# Mutating a nanobody against a Mesorhizobium integrase

The target was an integrase from an unclassified Mesorhizobium, possibly a single domain: MSKRDRELITELKAVLISQQYSPVVIRNYCAYAQEFLDCLAQRKILVADVTKARVERYLCDAIALFRRHRGRRPGPRWQQIPCAGIHALLRLVQGQWPPAPKATCAADALRFTICDEYETWLREERGFARPSIDAFLSEARHFLAWQLERCGANDLRIWASATSTGIWTCVR

The starting binder was a 116-residue nanobody: EVKLVESGGGLVQPGGSLRLSCAASGSLASINIVGWYRQTPGKQRDLVADITSSGSTEYGDSVKGRFTISRDNTKNTVYLQMNSLKPEDTAVYYCYGLRYGRGAYWGQGTQVTVSS

Folding the sequences together gives this model.
């Protein structure tokens, strides 16, 4: 553990105290942030260079490790605490976390817009609970990626027009 | 926005000395950690030295006792004094700054070559 990693955890603790988190939460967030920093150090990854994909891979590996040591899957909420600790660390370093998605082309921008409008419709027009919204968004992302692969950006514009009129016959 | 510009690299004999400079375009005091990484082709960047806004320093194991990092807030500049240079010190040296809440800043790099 580097001197700079210790200083970063000290700063994270100070920030969490100023935000009035409980001592138990502060200890847990800092412990998970430290474990994450140790993983980054082994891979020679600077915390300032961390991507969303890196965090996702780390959390998947942590679930696998939990299974090996405990002989069972963690509960659905187990990942929330390590994730929150890691996110707090990354917000301290990078300012915003998770980072805003960046469109690399017009098709990406269109897909992000469709998913944002669909999420809004699910929440505000249909009143679905968050776990259901997440499931529907997962399906929509897979469908839009598949359609873009097969049919190109023009068909996404047809789909976006349908979503703005509120026609969701393919959402099951 | 802060920009970091390195200078002072070059060719030097083994046992010689060089001083690298890293000029910050904004206030150096606003950067929480500033320092130097080095990289040889095909390898990952390694920490050489860094210094915090409070003056705390850290050195890579291979340069301890030979290199000294310092800062001059009035000139917005960080210096790396490199003594007793060895061929193994040949690398591109990058200035690096971390500003909490804003992320990292990297310079363009300066070549240091230690060769007879």
């Amino acid at each position: 553990m580097s001197k700079r990693d210790r200083e970063l955890i000290t700063e994270l603790k100070a920030v969490l105290i100023s935000q009035q988190y409980s001592p138990v939460v502060i200890r847990n967030y800092c412990a998970y942030a430290q474990e994450f920093l140790d993983c980054l150090a082994q891979r020679k990854i600077l915390v300032a260079d961390v991507t969303k994909a890196r965090v996702e891979r780390y959390l998947c590996d942590a679930i696998a490790l939990f299974r090996r040591h405990r002989g069972r899957r963690p509960g659905p909420r187990w990942q929330q605490i390590p994730c929150a600790g890691i996110h707090a660390l990354l917000r301290l370093v990078q300012g915003q976390w998770p980072p805003a998605p960046k469109a690399t082309c017009a098709a990406d921008a269109l897909r992000f817009t469709i998913c944002d409008e669909y999420e809004t419709w699910l929440r505000e027009e249909r009143g679905f609970a968050r776990p259901s919204i997440d499931a529907f968004l997962s399906e929509a992302r897979h469908f839009l990626a598949w359609q873009l692969e097969r049919c190109g950006a023009n068909d996404l514009r047809i789909w976006a027009s349908a979503t703005s009129t509120g026609i969701w016959t393919c959402v099951r | 926005e802060v920009k970091l510009v390195e200078s002072g690299g070059g060719l030097v004999q083994p046992g010689g000395s060089l001083r690298l400079s890293c000029a910050a375009s904004g206030s150096l005091a606003s950067i929480n950690i500033v320092g130097w990484y080095r990289q040889t082709p095909g390898k990952q960047r390694d920490l050489v030295a860094d210094i915090t806004s409070s003056g705390s320093t850290e050195y890579g194991d291979s340069v301890k006792g030979r290199f000294t990092i310092s800062r001059d807030n009035t000139k917005n500049t960080v210096y790396l004094q490199m003594n007793s240079l060895k061929p193994e010190d040949t690398a591109v040296y990058y200035c690096y700054g971390l500003r909490y809440g804003r992320g990292a800043y990297w310079g363009q790099g300066t070549q240091v070559t230690v060769s007879s």

Residues are numbered sequentially along each chain, without antibody numbering. All structures and outcomes here were computed, and no affinity was measured.

The site was largely helical. In the starting model, binder I33 and CDR2 surrounded target R4, with D50 and E58 forming salt bridges to it. In CDR3, Y100 lay against target L8, E11 and L92, while G101 and G103 made main-chain hydrogen bonds to target L92 and V93. The framework covered target L46 and formed salt bridges with target K44 and D49.

## Trial 1: G101W

G101W, in CDR3, ranked far lower than the starting design. The glycine had bonded to the backbone of target L92; with tryptophan there, no reliable binding mode emerged, leaving the cause unclear.

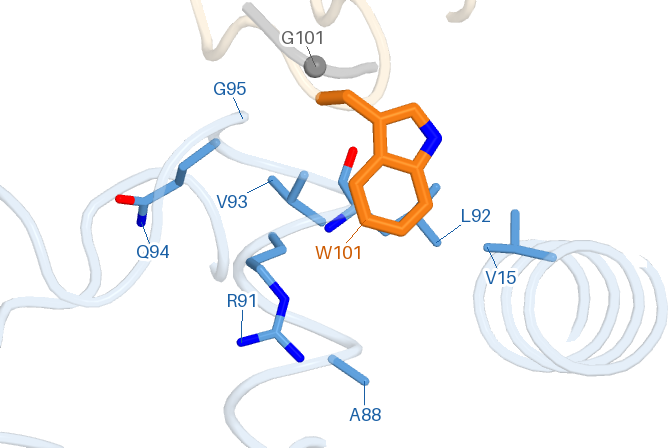
G101W overlaid on the earlier pose near target V15, R91 and L92, with the old side chain gray, the new one orange and target residues blue. Only one of the repeated predictions is pictured each time, with dashes for its possible hydrogen bonds; the description keeps to bonds found in a majority of the models.

## Trial 2: E58Q/G101W

With E58Q/G101W, predicted affinity rose, making this the best design so far. In CDR2, Q58 still rested against target R4 but gave up the glutamate's salt bridge. W101 kept the backbone bond to target L92 and added packing against target V15, R91 and L92, a largely nonpolar surface that plausibly suited an indole ring.

Since G101W alone had fared badly, the tryptophan's effect apparently depended on position 58, for reasons the contacts did not reveal. E58Q was never tested alone. Both mutations were carried forward.

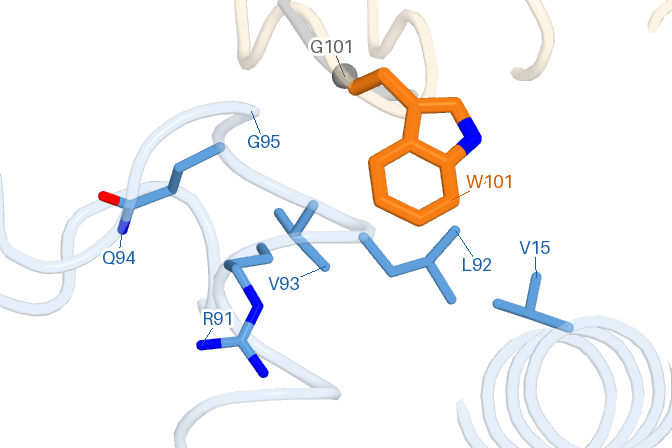
G101W beside target V15, R91 and L92.

## Trial 3: T52S/G103R

T52S/G103R came out far behind the best design so far in the prediction. In CDR2, T52 had packed against target R4, whereas serine only grazed R4 and E7. In CDR3, R103 lost the glycine's backbone bond to target V93 and merely brushed target V93, Q94 and G95.

Binder L98 gained packing on target V93 and W101 a hydrogen bond to target E11, but binder D46 lost its salt bridge to target K44. Either mutation could have been responsible.

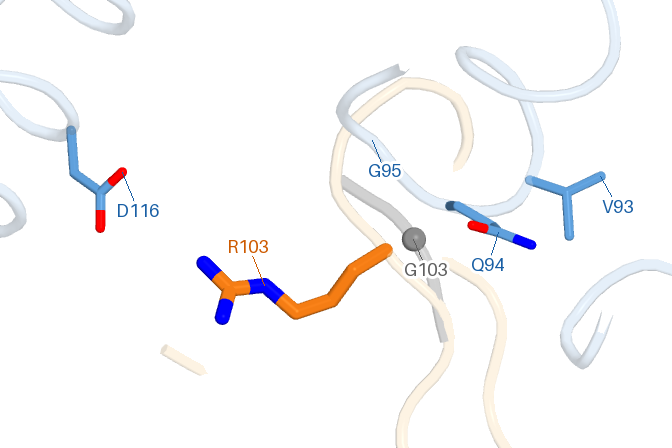
G103R near target V93, Q94 and G95, with the old binder overlaid on the new pose.

## Trial 4: Y100K

Predicted affinity fell steeply with Y100K. The CDR3 tyrosine had covered target L8, E11 and L92, and the lysine variant could not be placed with confidence. Although lysine might have paired with E11, the neighbouring leucines probably favored a broad ring over a flexible, charged chain.

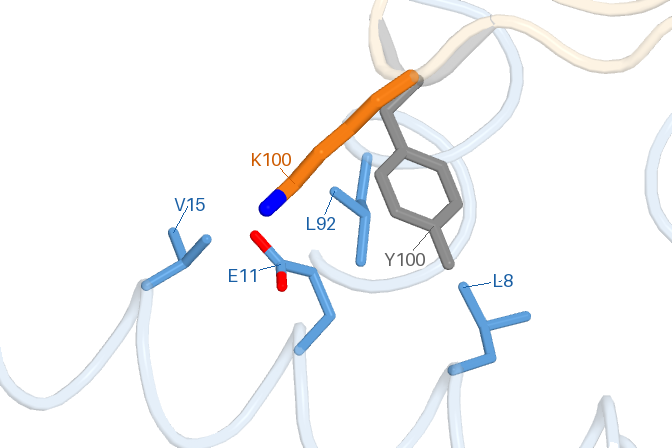
Y100K overlaid on the earlier pose, beside target L8, E11 and L92.

## Trial 5: S56A/L98M

S56A/L98M was predicted to be strongly deleterious. In the best design so far, CDR2 residue S56 hydrogen-bonded to target R4 through both backbone and side chain, while CDR3 residue L98 lightly touched target A48 and V93. The variant had no dependable pose, and the missing hydroxyl could not be separated from the effect of methionine.

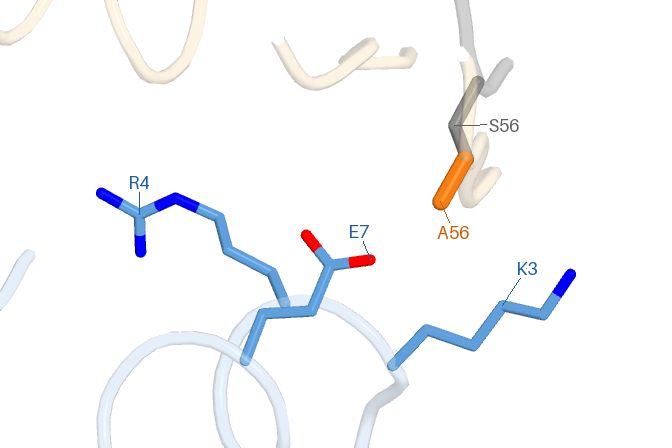
S56A beside target K3, R4 and E7.

## Trial 6: L98P

L98P ranked far lower. The leucine's slight contact with target A48 and V93 hardly explained why the variant found no convincing pose. Proline restricts the backbone and removes its amide hydrogen, so it may have distorted CDR3.

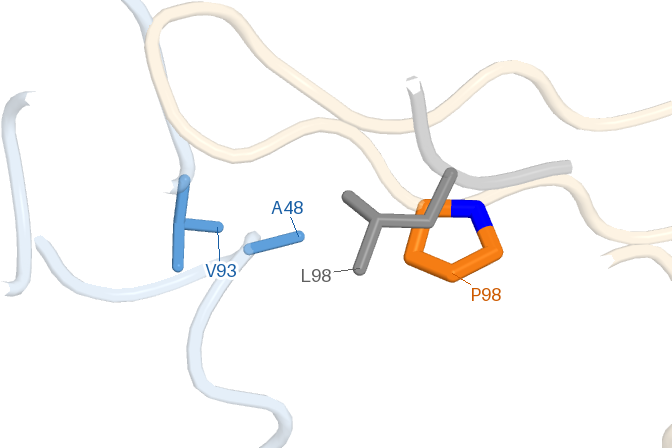
L98P overlaid on the earlier pose, near target A48 and V93.

## Trial 7: D50N/R102N

For D50N/R102N, predicted affinity dropped sharply. D50, in CDR2, had formed a salt bridge with target R4, while R102, in CDR3, only skimmed target V93, Q94 and G95. The variant's placement was uncertain. Neutralizing the partner of R4 was a plausible cause, though neither mutation was isolated.

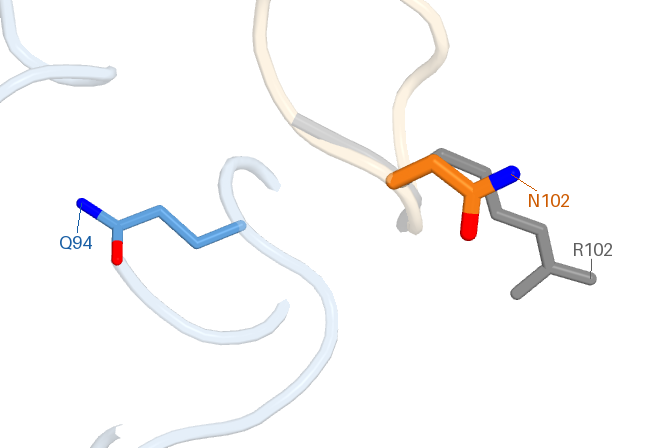
R102N overlaid on the earlier pose, near target Q94.

## Trial 8: I51V/L98F

I51V/L98F finished far behind in the prediction. Both original residues had been marginal contacts, I51 in CDR2 with target R4 and L98 with target A48 and V93. Those contacts did not account for the lack of a credible pose; altered packing within the nanobody was one possibility.

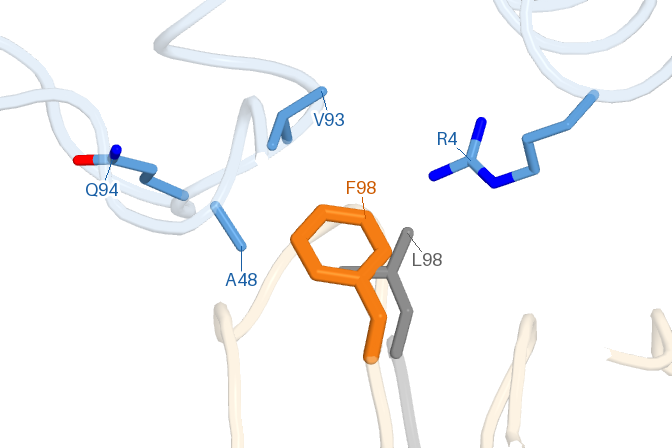
L98F with target R4, A48, V93 and Q94.

## Trial 9: T52N

T52N came out ahead in the prediction and became the best design so far. Asparagine preserved the threonine's packing against target R4 and added a hydrogen bond to target E7. Its amide extends farther than the hydroxyl of threonine or serine, which probably let it engage the glutamate. The mutation joined E58Q/G101W in the following trials.

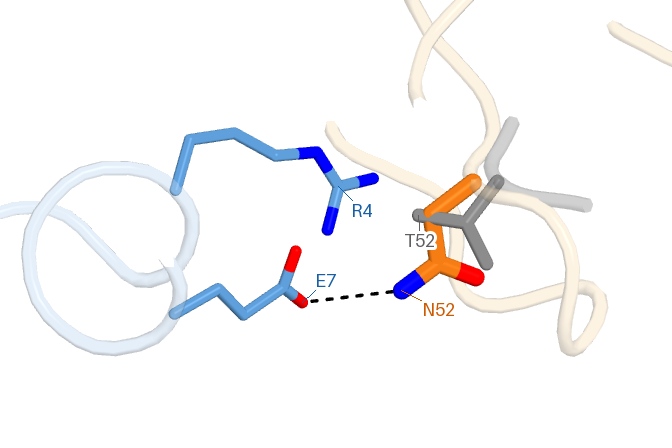
T52N beside target R4 and E7.

## Trial 10: L28I

L28I was predicted to be neutral and was not kept. Neither leucine nor isoleucine at this CDR1 position made lasting contact with the target, consistent with a conservative swap outside the interface.

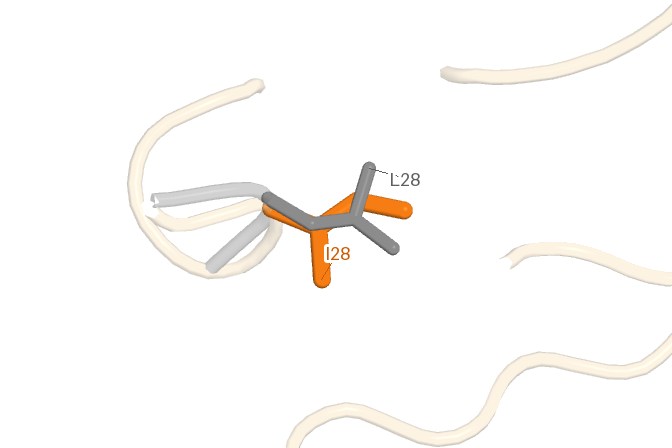
L28I, with no target residue close enough to draw.

## Trial 11: A29S

A29S left predicted affinity essentially unchanged, so alanine stayed. This CDR1 position had no persistent target contact before or after, and the added hydroxyl apparently found no partner on the integrase.

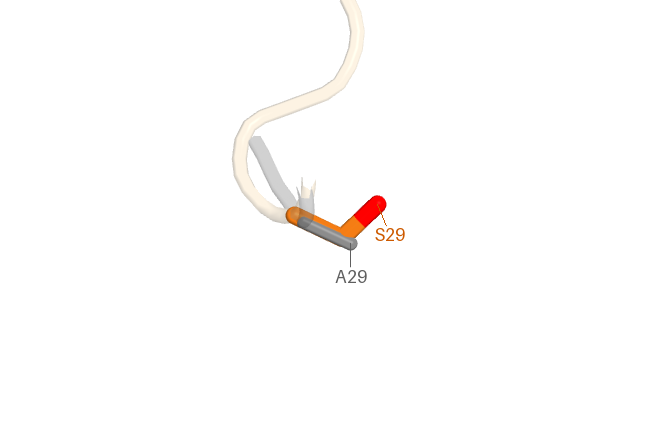
A29S, with no target residue within drawing range.

## Trial 12: D50S/Y96F

D50S/Y96F ranked far below the best design so far. D50 had packed against target R4 and paired with its charge, while Y96, at the base of CDR3, only grazed target A48. No trustworthy pose remained. As with D50N/R102N, losing the carboxylate was a likely contributor, but the accompanying mutation left that unproven.

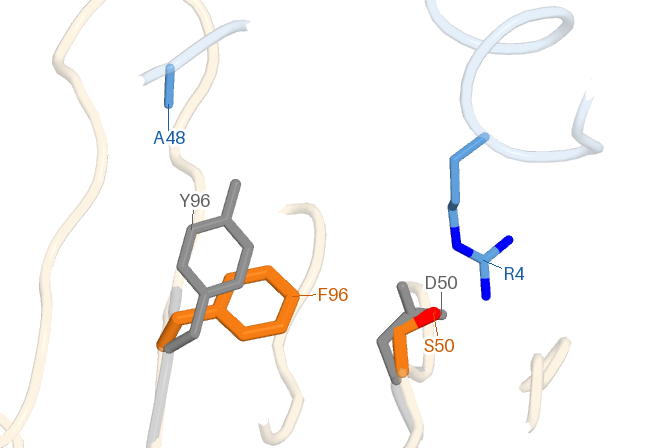
D50S/Y96F overlaid on the earlier pose, with target R4 and A48.

## Trial 13: S56A

With S56A alone, predicted affinity fell. Alanine retained the backbone hydrogen bond to target R4 but lost the one made by the serine side chain, suggesting that the hydroxyl helped hold the arginine. The decline was milder than for S56A/L98M, although that pair had been tested before T52N was present.

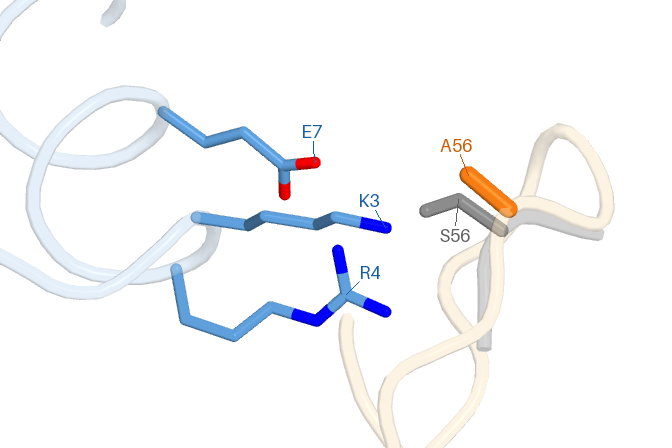
S56A near target K3, R4 and E7.

## Trial 14: G103V/A104V

The CDR3 pair G103V/A104V was predicted to be highly deleterious. G103 had bonded to the backbone of target V93, and A104 had just reached target A48. The variant had no well-defined pose. Adjacent β-branched residues may have crowded the interface or disfavored the loop's conformation, and either could have sufficed.

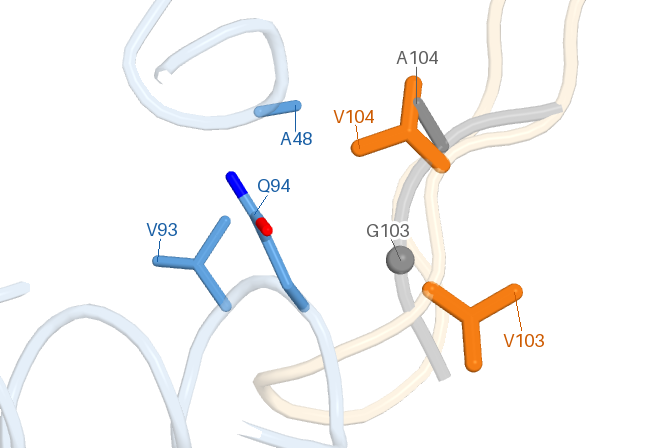
G103V/A104V overlaid on the earlier pose, near target A48, V93 and Q94.

## Trial 15: Q58K

Q58K sent predicted affinity far down. Glutamine had lain against target R4, and the lysine variant could not be docked reliably. Both glutamate and glutamine had been accommodated here, so repulsion from target R4 and nearby K3 was a reasonable inference.

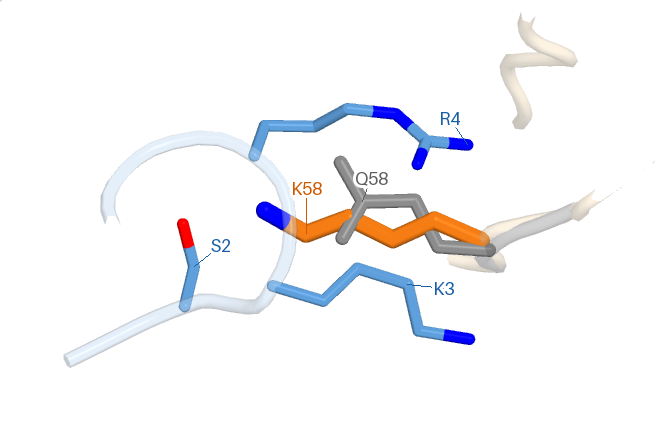
Q58K overlaid on the earlier pose, beside target S2, K3 and R4.

## Trial 16: S56Q/Y100L

S56Q/Y100L ranked much lower. The nanobody adopted a different pose, in which Q56 had no steady contact in place of the serine's bonds to target R4. L100 lay against target A31, Y32 and E35, away from the tyrosine's patch of L8, E11 and L92. With both the CDR2 and CDR3 contacts altered, the shift could not be assigned to one mutation.

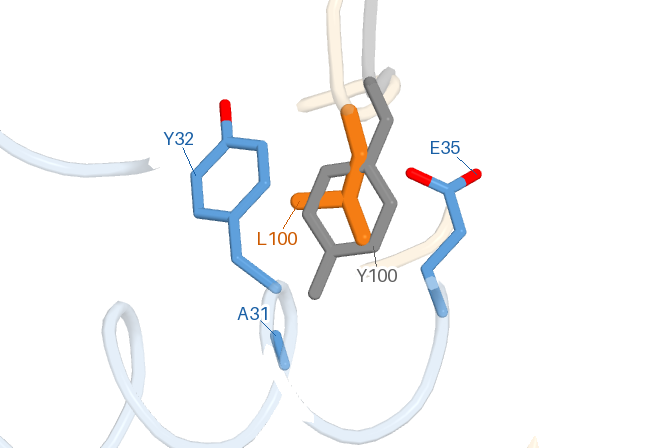
Y100L beside target A31, Y32 and E35, with the old binder overlaid on the new pose.

## Trial 17: Y100R/W101G

Y100R/W101G came out a long way behind in the prediction. It removed the tyrosine that covered target L8, E11 and L92 along with the tryptophan that covered target V15, R91 and L92, and no convincing pose resulted. The loss of aromatic packing probably mattered, though each mutation's share was unresolved.

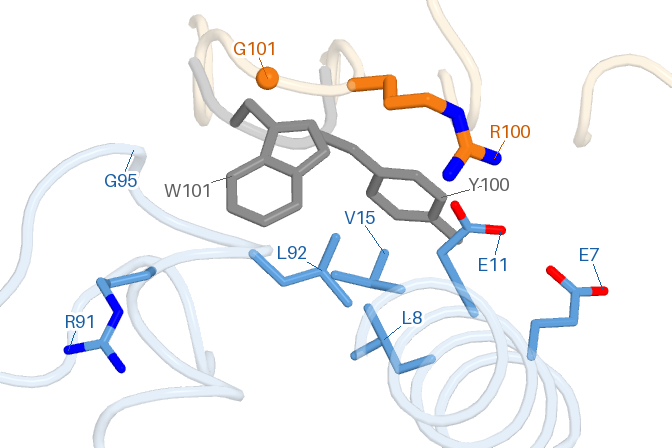
Y100R/W101G overlaid on the earlier pose, with target L8, E11, V15, R91 and L92.

## The final design

The best design overall carried T52N/E58Q/G101W: EVKLVESGGGLVQPGGSLRLSCAASGSLASINIVGWYRQTPGKQRDLVADINSSGSTQYGDSVKGRFTISRDNTKNTVYLQMNSLKPEDTAVYYCYGLRYWRGAYWGQGTQVTVSS

It ranked far higher than the start, and its predicted interface was moderately confident.

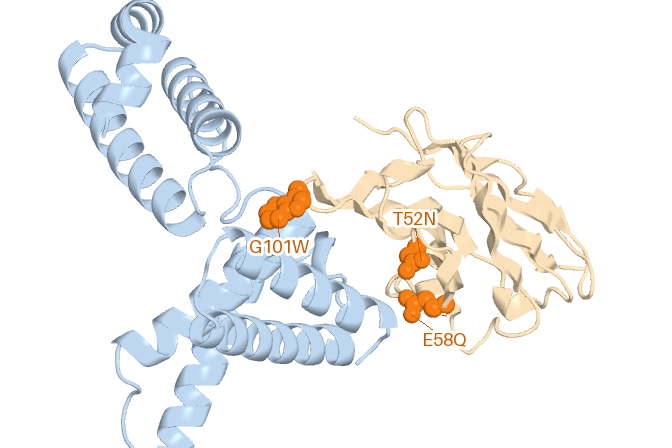
The final complex, with the target pale blue, the binder pale orange and the side chains that differ from the start as orange spheres.

## What this target wants from a binder

Around target R4, the predictions favored a polar CDR2 cradle: an acidic side chain at 50, a serine hydroxyl at 56, glutamine at 58, and asparagine at 52 to reach target E7. The case for D50 rested on its salt bridge and on paired mutations.

Over target L8, V15 and L92, they favored aromatic residues in CDR3: tyrosine at 100 and tryptophan at 101, the latter only alongside Q58. The best design also retained G103 for its backbone bond to target V93. Its framework contacts were never mutated: Y37 and W106 on target L46, Q44 on target R43, and the salt bridges from R45 and D46 to target D49 and K44.

The predictions disfavored lysine at 58 or 100, alanine at 56 and proline at 98. Other replacements of L98 and larger residues at 103 also ranked poorly, though only in combinations. Conservative changes at 28 and 29 made no appreciable predicted difference.